Engineer: This site on SecB, a bacterial protein-export chaperone, mixes exposed strand edges with greasy patches and charged side chains. How does a minibinder satisfy all of them at once?
The target sequence is MRHRITPKEYNRILEGLQPIIVSLNSLSAWVDRENAFEMDTTLSAECKDATFVQGGENVVVIASYRCRVRKGRKVILKIDATYRVEFSSEEPFSDEFFDTYKESSLQLLLWPFFRELVYDITSKMYIPPLVLPFQIVYQPPKE
The starting binder is QEKEIEVEIDDEDLENLKYLYGVFNFKEQEIKGDTITFKGKGYFFASDDDDDEDYDFVELDVTITAKNYSQAEAQELLPKTLQEVIEELN

Modelled complex:
């Protein structure tokens, strides 16, 4: 997939953007305790969707996250959460900006919150805490 | 037990691009025997011109296979491993 926005245009909007409040908007979690020790499990976690609404300089983003653990085809753990982020923004969001933002800079902001939430919830479930990988940033070598 | 780590990047229709800034988001981690497989996406500003300043924001599929590593060891190696692969593509 390819989005047509230049780094200059992206950064112009980003520089005028300030996160104000990050809040947990919803949370649901469930675990099936029949099998705790597995070598053959699949952990998946992602931001499944994000949307924005802008009124003047006020922007509200809703981002939905899900974590699943599977043993074979059976789901044995579910964590679903949504975050609500309020921003002030000097510039209007374009759809092209947000399509880029939601896969990149938004995840720099929110993924750590979801990572911590998954760790905390699995600790409270009294199972080995799940540790999600960090988002990895690439920068080119300096000149 | 020999430790191995391999990276596969599927940049379909994106060959010969120069990658600038980007991120990798991993959405899946599968443990099967002595092997851990990470699957995710790379999101980059990239260009197909040697001297151009016109960059597009592109998406890559990435798979990393780590054999005979613990989960913690494999996760710690991801940044360096991915840095090297992107530099090779450039």
């Amino acid at each position: 997939m390819r989005h047509r926005i230049t780094p200059k245009e992206y950064n112009r909007i980003l520089e005028g953007l300030q996160p104000i409040i990050v809040s947990l908007n919803s949370l649901s979690a469930w675990v099936d305790r029949e099998n705790a020790f597995e070598m053959d499990t699949t952990l998946s976690a992602e931001c499944k969707d994000a949307t924005f609404v802008q009124g003047g300089e006020n922007v509200v983003v809703i981002a939905s996250y899900r974590c699943r653990v599977r043993k074979g085809r059976k789901v044995i753990l579910k964590i679903d959460a949504t975050y609500r982020v309020e921003f002030s923004s000097e510039e209007p969001f374009s759809d092209e900006f947000f399509d880029t933002y939601k896969e990149s800079s938004l995840q720099l902001l929110l993924w750590p919150f979801f990572r911590e939430l998954v760790y905390d919830i699995t600790s409270k479930m009294y199972i080995p805490p799940l540790v999600l990988p960090f988002q990895i940033v690439y920068q080119p070598p300096k000149e | 037990q020999e430790k191995e780590i391999e990276v596969e990047i599927d940049d379909e229709d994106l060959e010969n691009l120069k990658y600038l800034y980007g991120v990798f988001n991993f959405k899946e981690q599968e443990i099967k025997g002595d092997t851990i497989t990470f699957k995710g996406k790379g999101y980059f500003f990239a260009s197909d011109d040697d001297d151009d300043e016109d960059y597009d924001f592109v998406e890559l599929d990435v798979t990393i296979t780590a054999k005979n590593y613990s989960q913690a060891e494999a996760q710690e190696l991801l940044p360096k491993t991915l840095q090297e692969v992107i530099e090779e593509l450039n």

Analyst: It needs backbone hydrogen bonds along the edges and suitable side chains between them. All structures and binding effects here are computed, not measured, and may be mistaken.

Engineer: Against the starting binder, does the mutant with F24V, F26Q, D56M and E59R bind better?

Analyst: No, predicted binding declines. In the binder's second strand, V24 keeps its backbone bond to target I136 but loses the side-chain packing. M56 gives up a salt bridge to target R2. New polar bonds from Q26 and R59 apparently do not compensate.

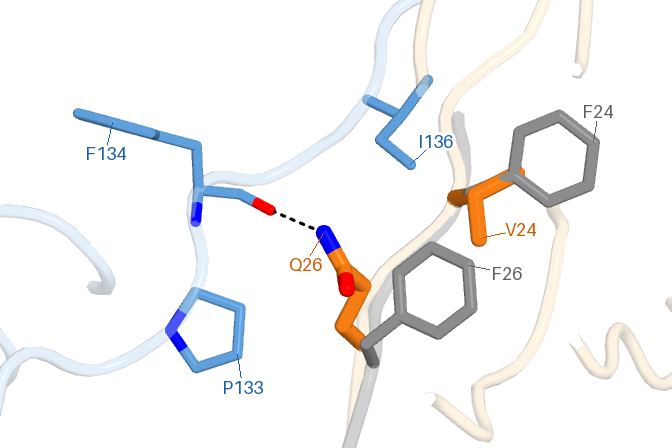
F26Q and F24V beside target P133, F134 and I136, with old side chains gray, new ones orange and target residues blue. Only one of the repeated predictions is pictured each time, with dashes for its possible hydrogen bonds; the text goes by what most predictions agree on, which may be fewer bonds.

Engineer: What happens with L17G, F45I, F57L and L78V?

Analyst: Binding probably deteriorates. F45, in the binder's third strand, covers target I5, T6, P7 and Y10, whereas isoleucine reaches only P7. L57 and V78 also loosen their contacts, suggesting that smaller side chains leave these surfaces underfilled.

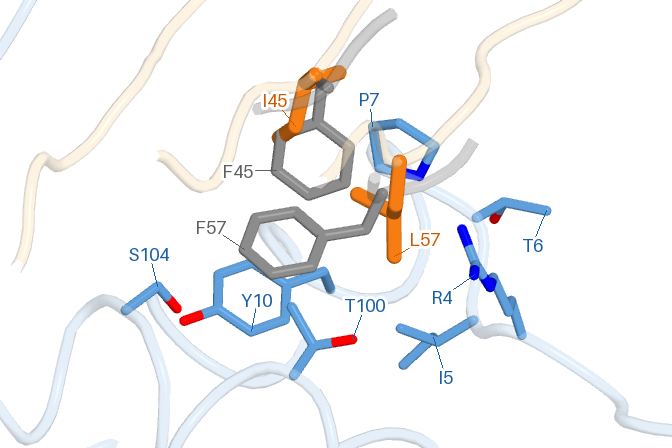
F57L and F45I near target I5, P7, Y10 and T100.

Engineer: Could F44L, P79T and I86L weaken the interaction?

Analyst: Unlikely; it should stay similar. L44 loses touch with target Y138, but on the binder's helix T79 still meets target I136 and L86 still meets Y138.

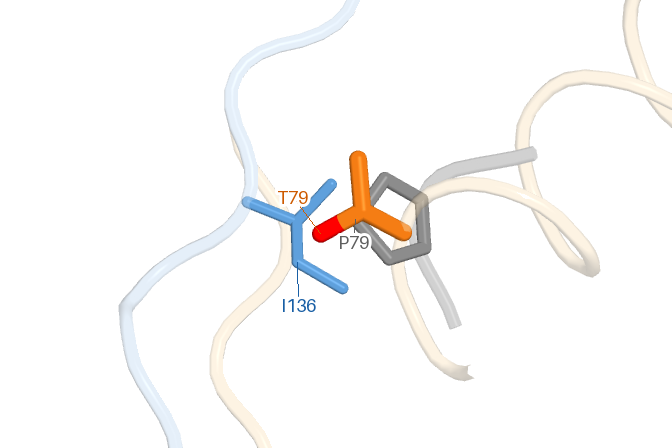
P79T beside target I136.

Engineer: Verdict on L14V, F45W, D56A and I86V?

Analyst: Neutral, as predicted. The larger W45 keeps phenylalanine's contacts and adds target T100, while A56 forfeits the salt bridge to target R2. These effects may cancel, or both may be small.

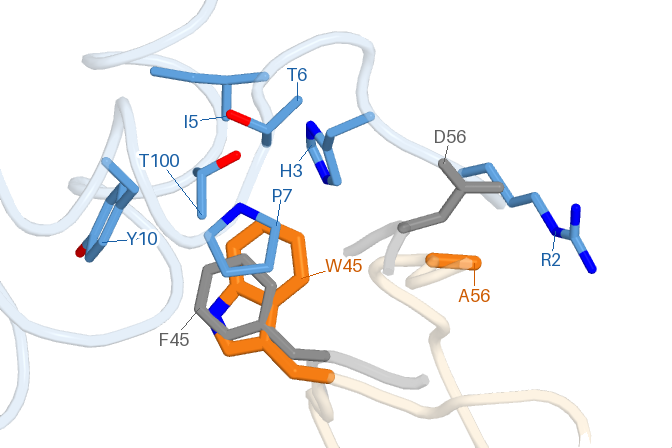
F45W and D56A near target R2, P7, Y10 and T100.

Engineer: Do F44H and F45Y improve on the best design so far?

Analyst: No, modelled binding falls. H44 leaves target Y138, and Y45 loses the whole patch around target P7. An aromatic ring alone seems insufficient, perhaps because tyrosine's hydroxyl fits poorly there.

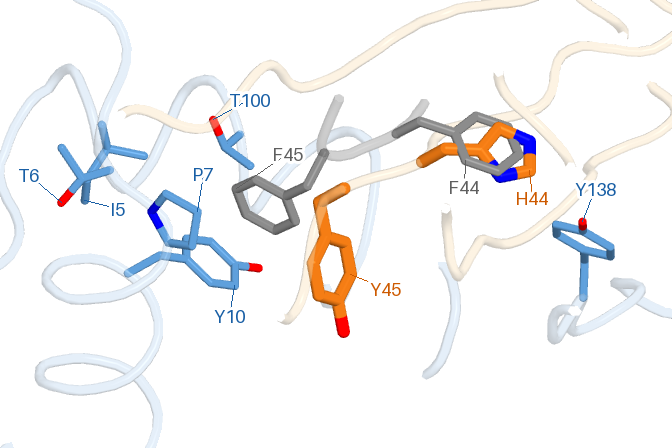
F45Y and F44H with target P7, Y10 and Y138.

Engineer: How does binding respond to V23E, K27P and E30I?

Analyst: It probably deteriorates sharply. E23 brings a charge beside the greasy target L108, and P27 removes the salt bridge to target E46. Proline also suits strands poorly, and binder N25 loses its hydrogen bonds.

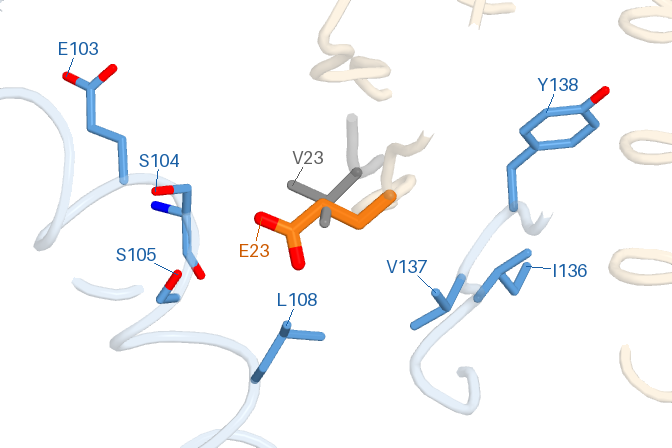
V23E among target S104, L108 and V137.

Engineer: Could F24V, F45D and Q83H weaken binding?

Analyst: Yes, they likely do. D45 only grazes target P7, replacing a broad nonpolar face with a charge, and V24 again loses packing against target I136. H83 stays against target Y138 but lacks glutamine's bond to the backbone of target Q139.

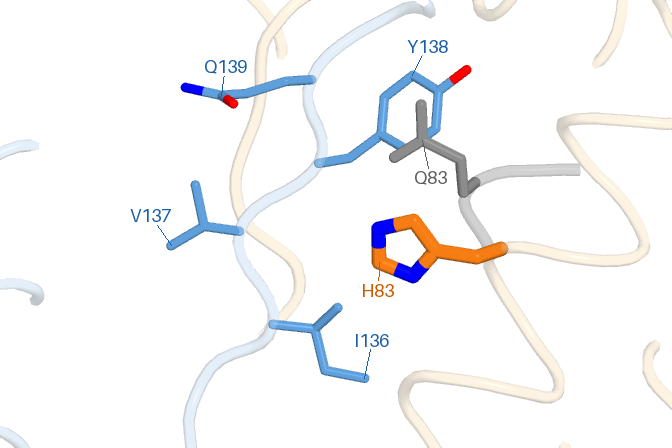
Q83H beside target Y138 and Q139.

Engineer: Your verdict on V23A, I31L and Q83E?

Analyst: Detrimental, by prediction. Alanine seems too short to replace valine against target S104, Q135 and V137. E83 cannot donate a side-chain hydrogen bond to target Q139, while L31 preserves the backbone pairing with target T41.

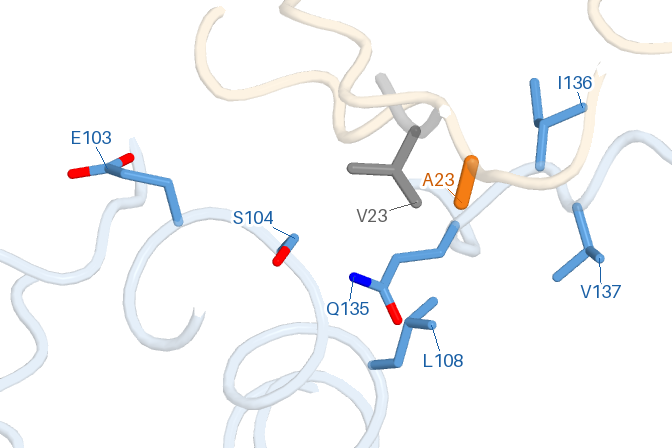
V23A near target S104, Q135 and V137.

Engineer: Is binding better with D13E and E28D?

Analyst: No, it is predicted to decline. Binder loop position 13 makes no lasting contact either way. The shorter D28 keeps its charge but slips off target T42, so reach may matter.

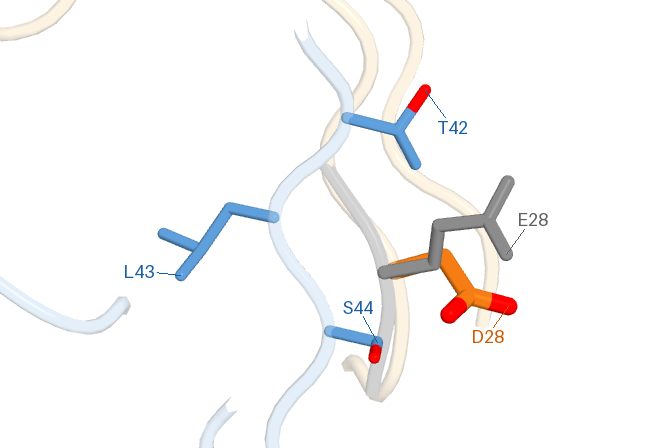
E28D beside target T42, L43 and S44.

Engineer: What happens with K27Q and I86M?

Analyst: Binding probably stays level. Q27 loses the salt bridge to target E46 but still lies against it and bonds to the backbone of target A45. M86 keeps contact with target Y138. That bridge looks dispensable here.

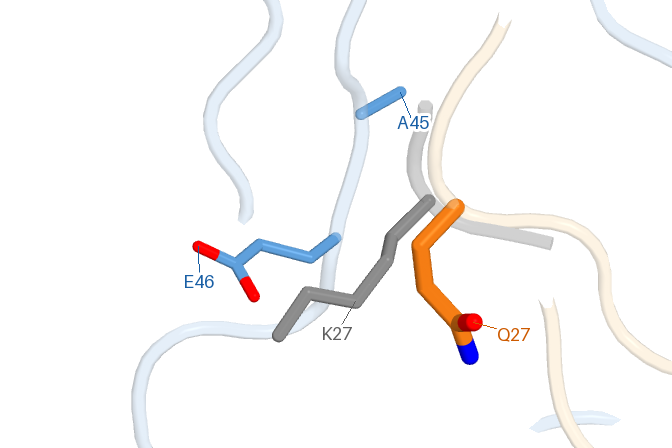
K27Q beside target A45 and E46.

Engineer: Could F45W and F57Y weaken the interaction?

Analyst: Unlikely; they should strengthen it, and this mutant becomes the best design so far. W45 retains the patch around target P7. Y57 trades target H3 for R4 while keeping T100, and binder F26 shifts from target I136 to A45 and W111. Neither substitution can claim the gain alone.

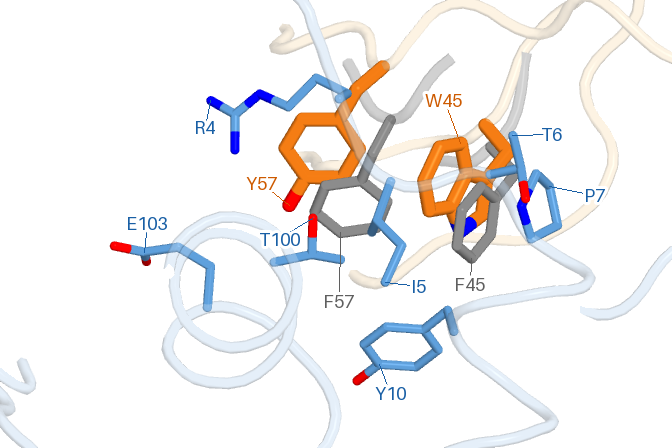
F45W and F57Y near target R4, P7, Y10 and T100.

Engineer: On that design, what is the verdict on L20D, Y43N and Q83H?

Analyst: Beneficial in the model, so all three carry forward. D20 settles against target P140, and H83 bonds to the backbone of target V137, although N43 loses tyrosine's bond to target E103. Q83H also appears in an earlier, weaker mutant without that new bond, so its value may depend on context.

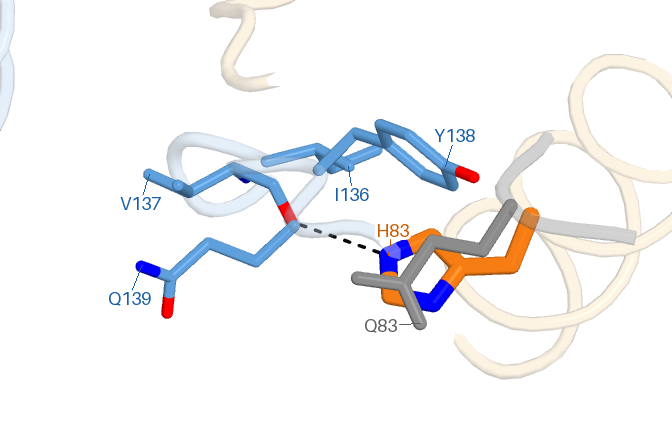
Q83H beside target V137 and Y138.

Engineer: Do E28N and E87L improve on the best design so far?

Analyst: No, predicted binding drops steeply. By now binder E28 forms a salt bridge with target R70, and E87 a hydrogen bond with target Y138. The uncharged replacements lose both, plausibly loosening two separate parts of the interface.

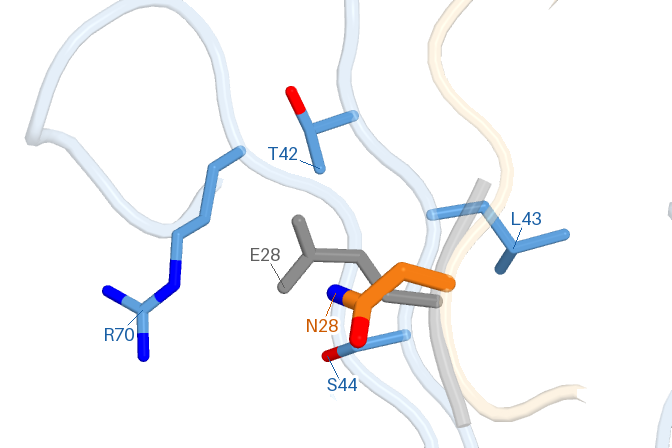
E28N near target T42, S44 and R70.

Engineer: What do Y21S, E59T and Q75E do to binding?

Analyst: It probably deteriorates. S21 keeps target Q139 but loses V137. On the binder's helix, E75 loses contact with target P133 and the bond to the V131 backbone, which glutamate cannot donate. T59 relieves a like-charge pairing with target E103, apparently to little avail.

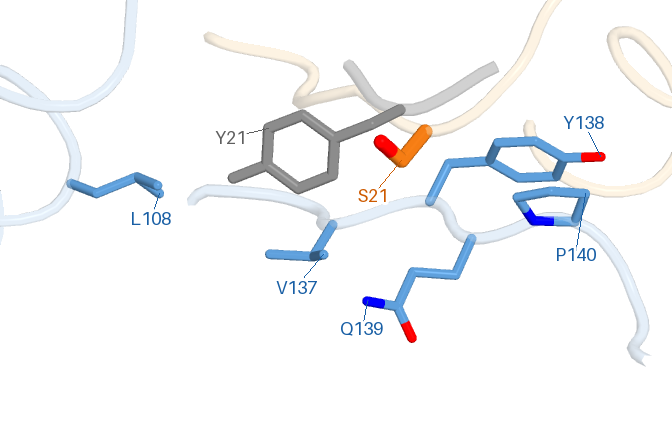
Y21S near target V137 and Q139.

Engineer: Could L17Y, Y21S, G40Y and D56A weaken it?

Analyst: Unlikely; binding should strengthen, making this the best design so far. Two idle binder positions gain contacts: Y17 rests against target M1, and Y40 bonds to the backbone of target F134. A56 moves from target R2 to M1. S21 again loses target V137, so the gain may come from its companions.

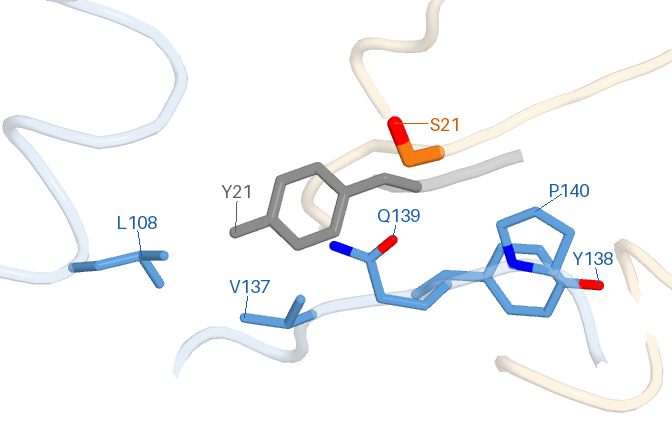
Y21S with target V137, Q139 and P140.

Engineer: Verdict on E15L, F26V and E87Y?

Analyst: Likely detrimental. V26 still touches target W111 and P133 but loses A45 and the backbone bond to Q135, suggesting that the ring fills this space better. Y87 keeps target Y138, while binder E28 loses its salt bridge.

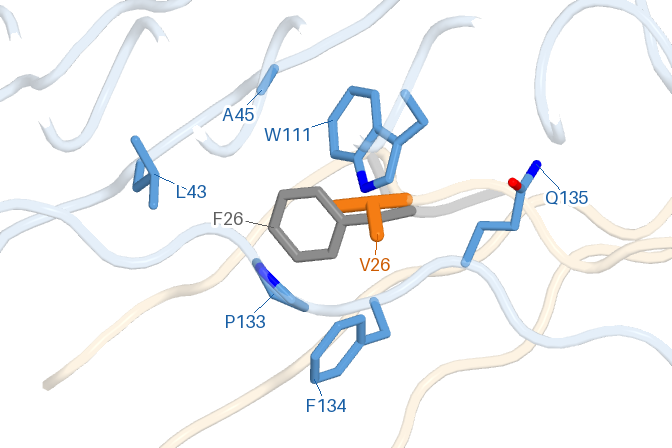
F26V among target A45, W111, P133 and Q135.

Engineer: Does the mutant with N25V and I31M bind better?

Analyst: No, predicted binding is on a par. V25 gives up hydrogen bonds to target E103 and Q135, while M31 adds a backbone bond to target D40. Asparagine's bonds may be worth little more than the water they displace.

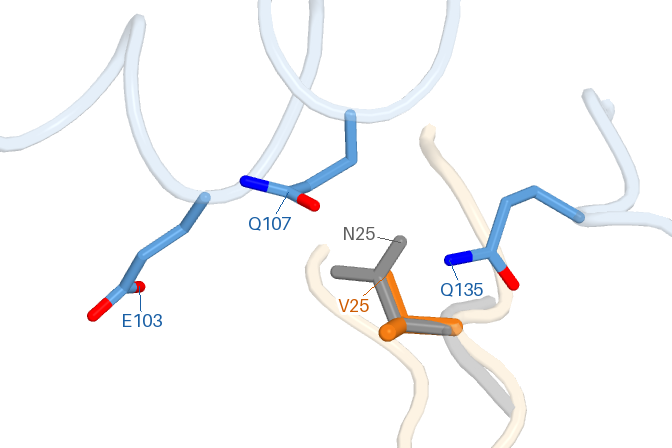
N25V near target E103, Q107 and Q135.

Engineer: What happens with E28L, Y40K, F44Y and P79L?

Analyst: Binding probably deteriorates greatly. L28 still touches target T42 but cannot pair with R70, and Y44 loses target Y138. K40 and L79 keep their predecessors' contacts, so suspicion falls mainly on the other two.

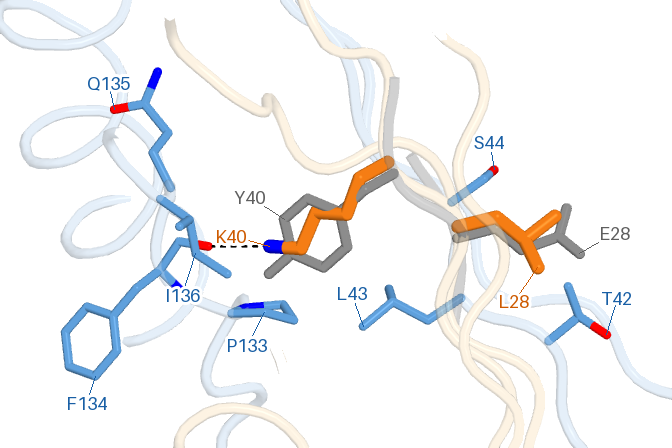
E28L and Y40K near target T42 and F134.

Engineer: Could Y17A, V23D and E59I weaken the interaction?

Analyst: Yes, they likely weaken it. A17 loses target M1, and D23 moves from target S104 and L108 to V137, again placing a charge in largely nonpolar surroundings. Removing E59's like-charge pairing does not rescue the mutant.

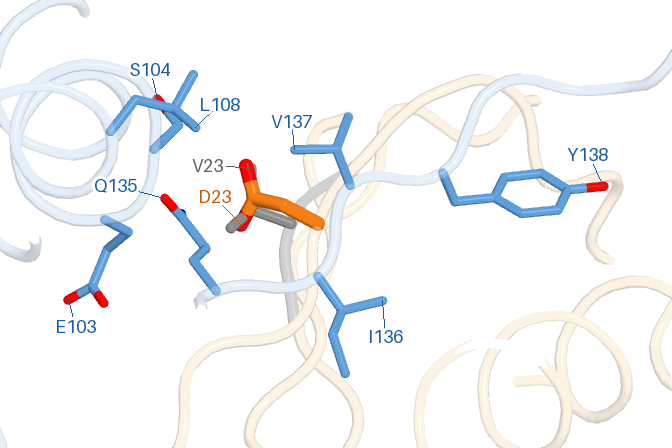
V23D among target S104, L108 and V137.

Engineer: Which design is best overall?

Analyst: The one combining L17Y, L20D, Y21S, G40Y, Y43N, F45W, D56A, F57Y and Q83H, which is predicted to bind far better than the start, with a confidently modelled interface.
Its sequence is QEKEIEVEIDDEDLENYKYDSGVFNFKEQEIKGDTITFKYKGNFWASDDDDDEDYAYVELDVTITAKNYSQAEAQELLPKTLHEVIEELN

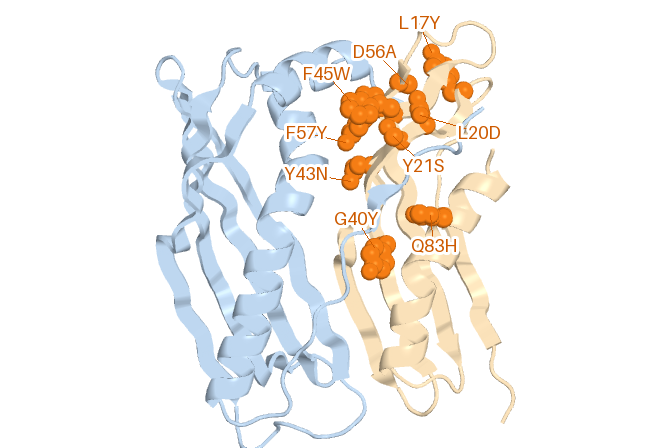
The final complex, with the target pale blue, the binder pale orange and changed side chains as orange spheres.

Engineer: So what does this target want from a binder?

Analyst: The predictions favor a strand that pairs with two target edges: binder positions 22 and 24 with Y138 and I136, and 27, 29 and 31 with A45, L43 and T41. Along it, they favor valine at 23, phenylalanine at 24 and 26, and glutamate at 28, long enough to reach target R70.

Elsewhere they prefer tryptophan or phenylalanine at 45 over target P7 and Y10, an aromatic ring at 57, and tyrosines at 17 and 40. Binder position 86 accepts several nonpolar side chains against target Y138.

They disfavor charge or shrinkage at 23 and 45, tyrosine at 45, shortening or neutralizing E28, and probably proline at 27. Because substitutions come in groups, each preference remains an inference.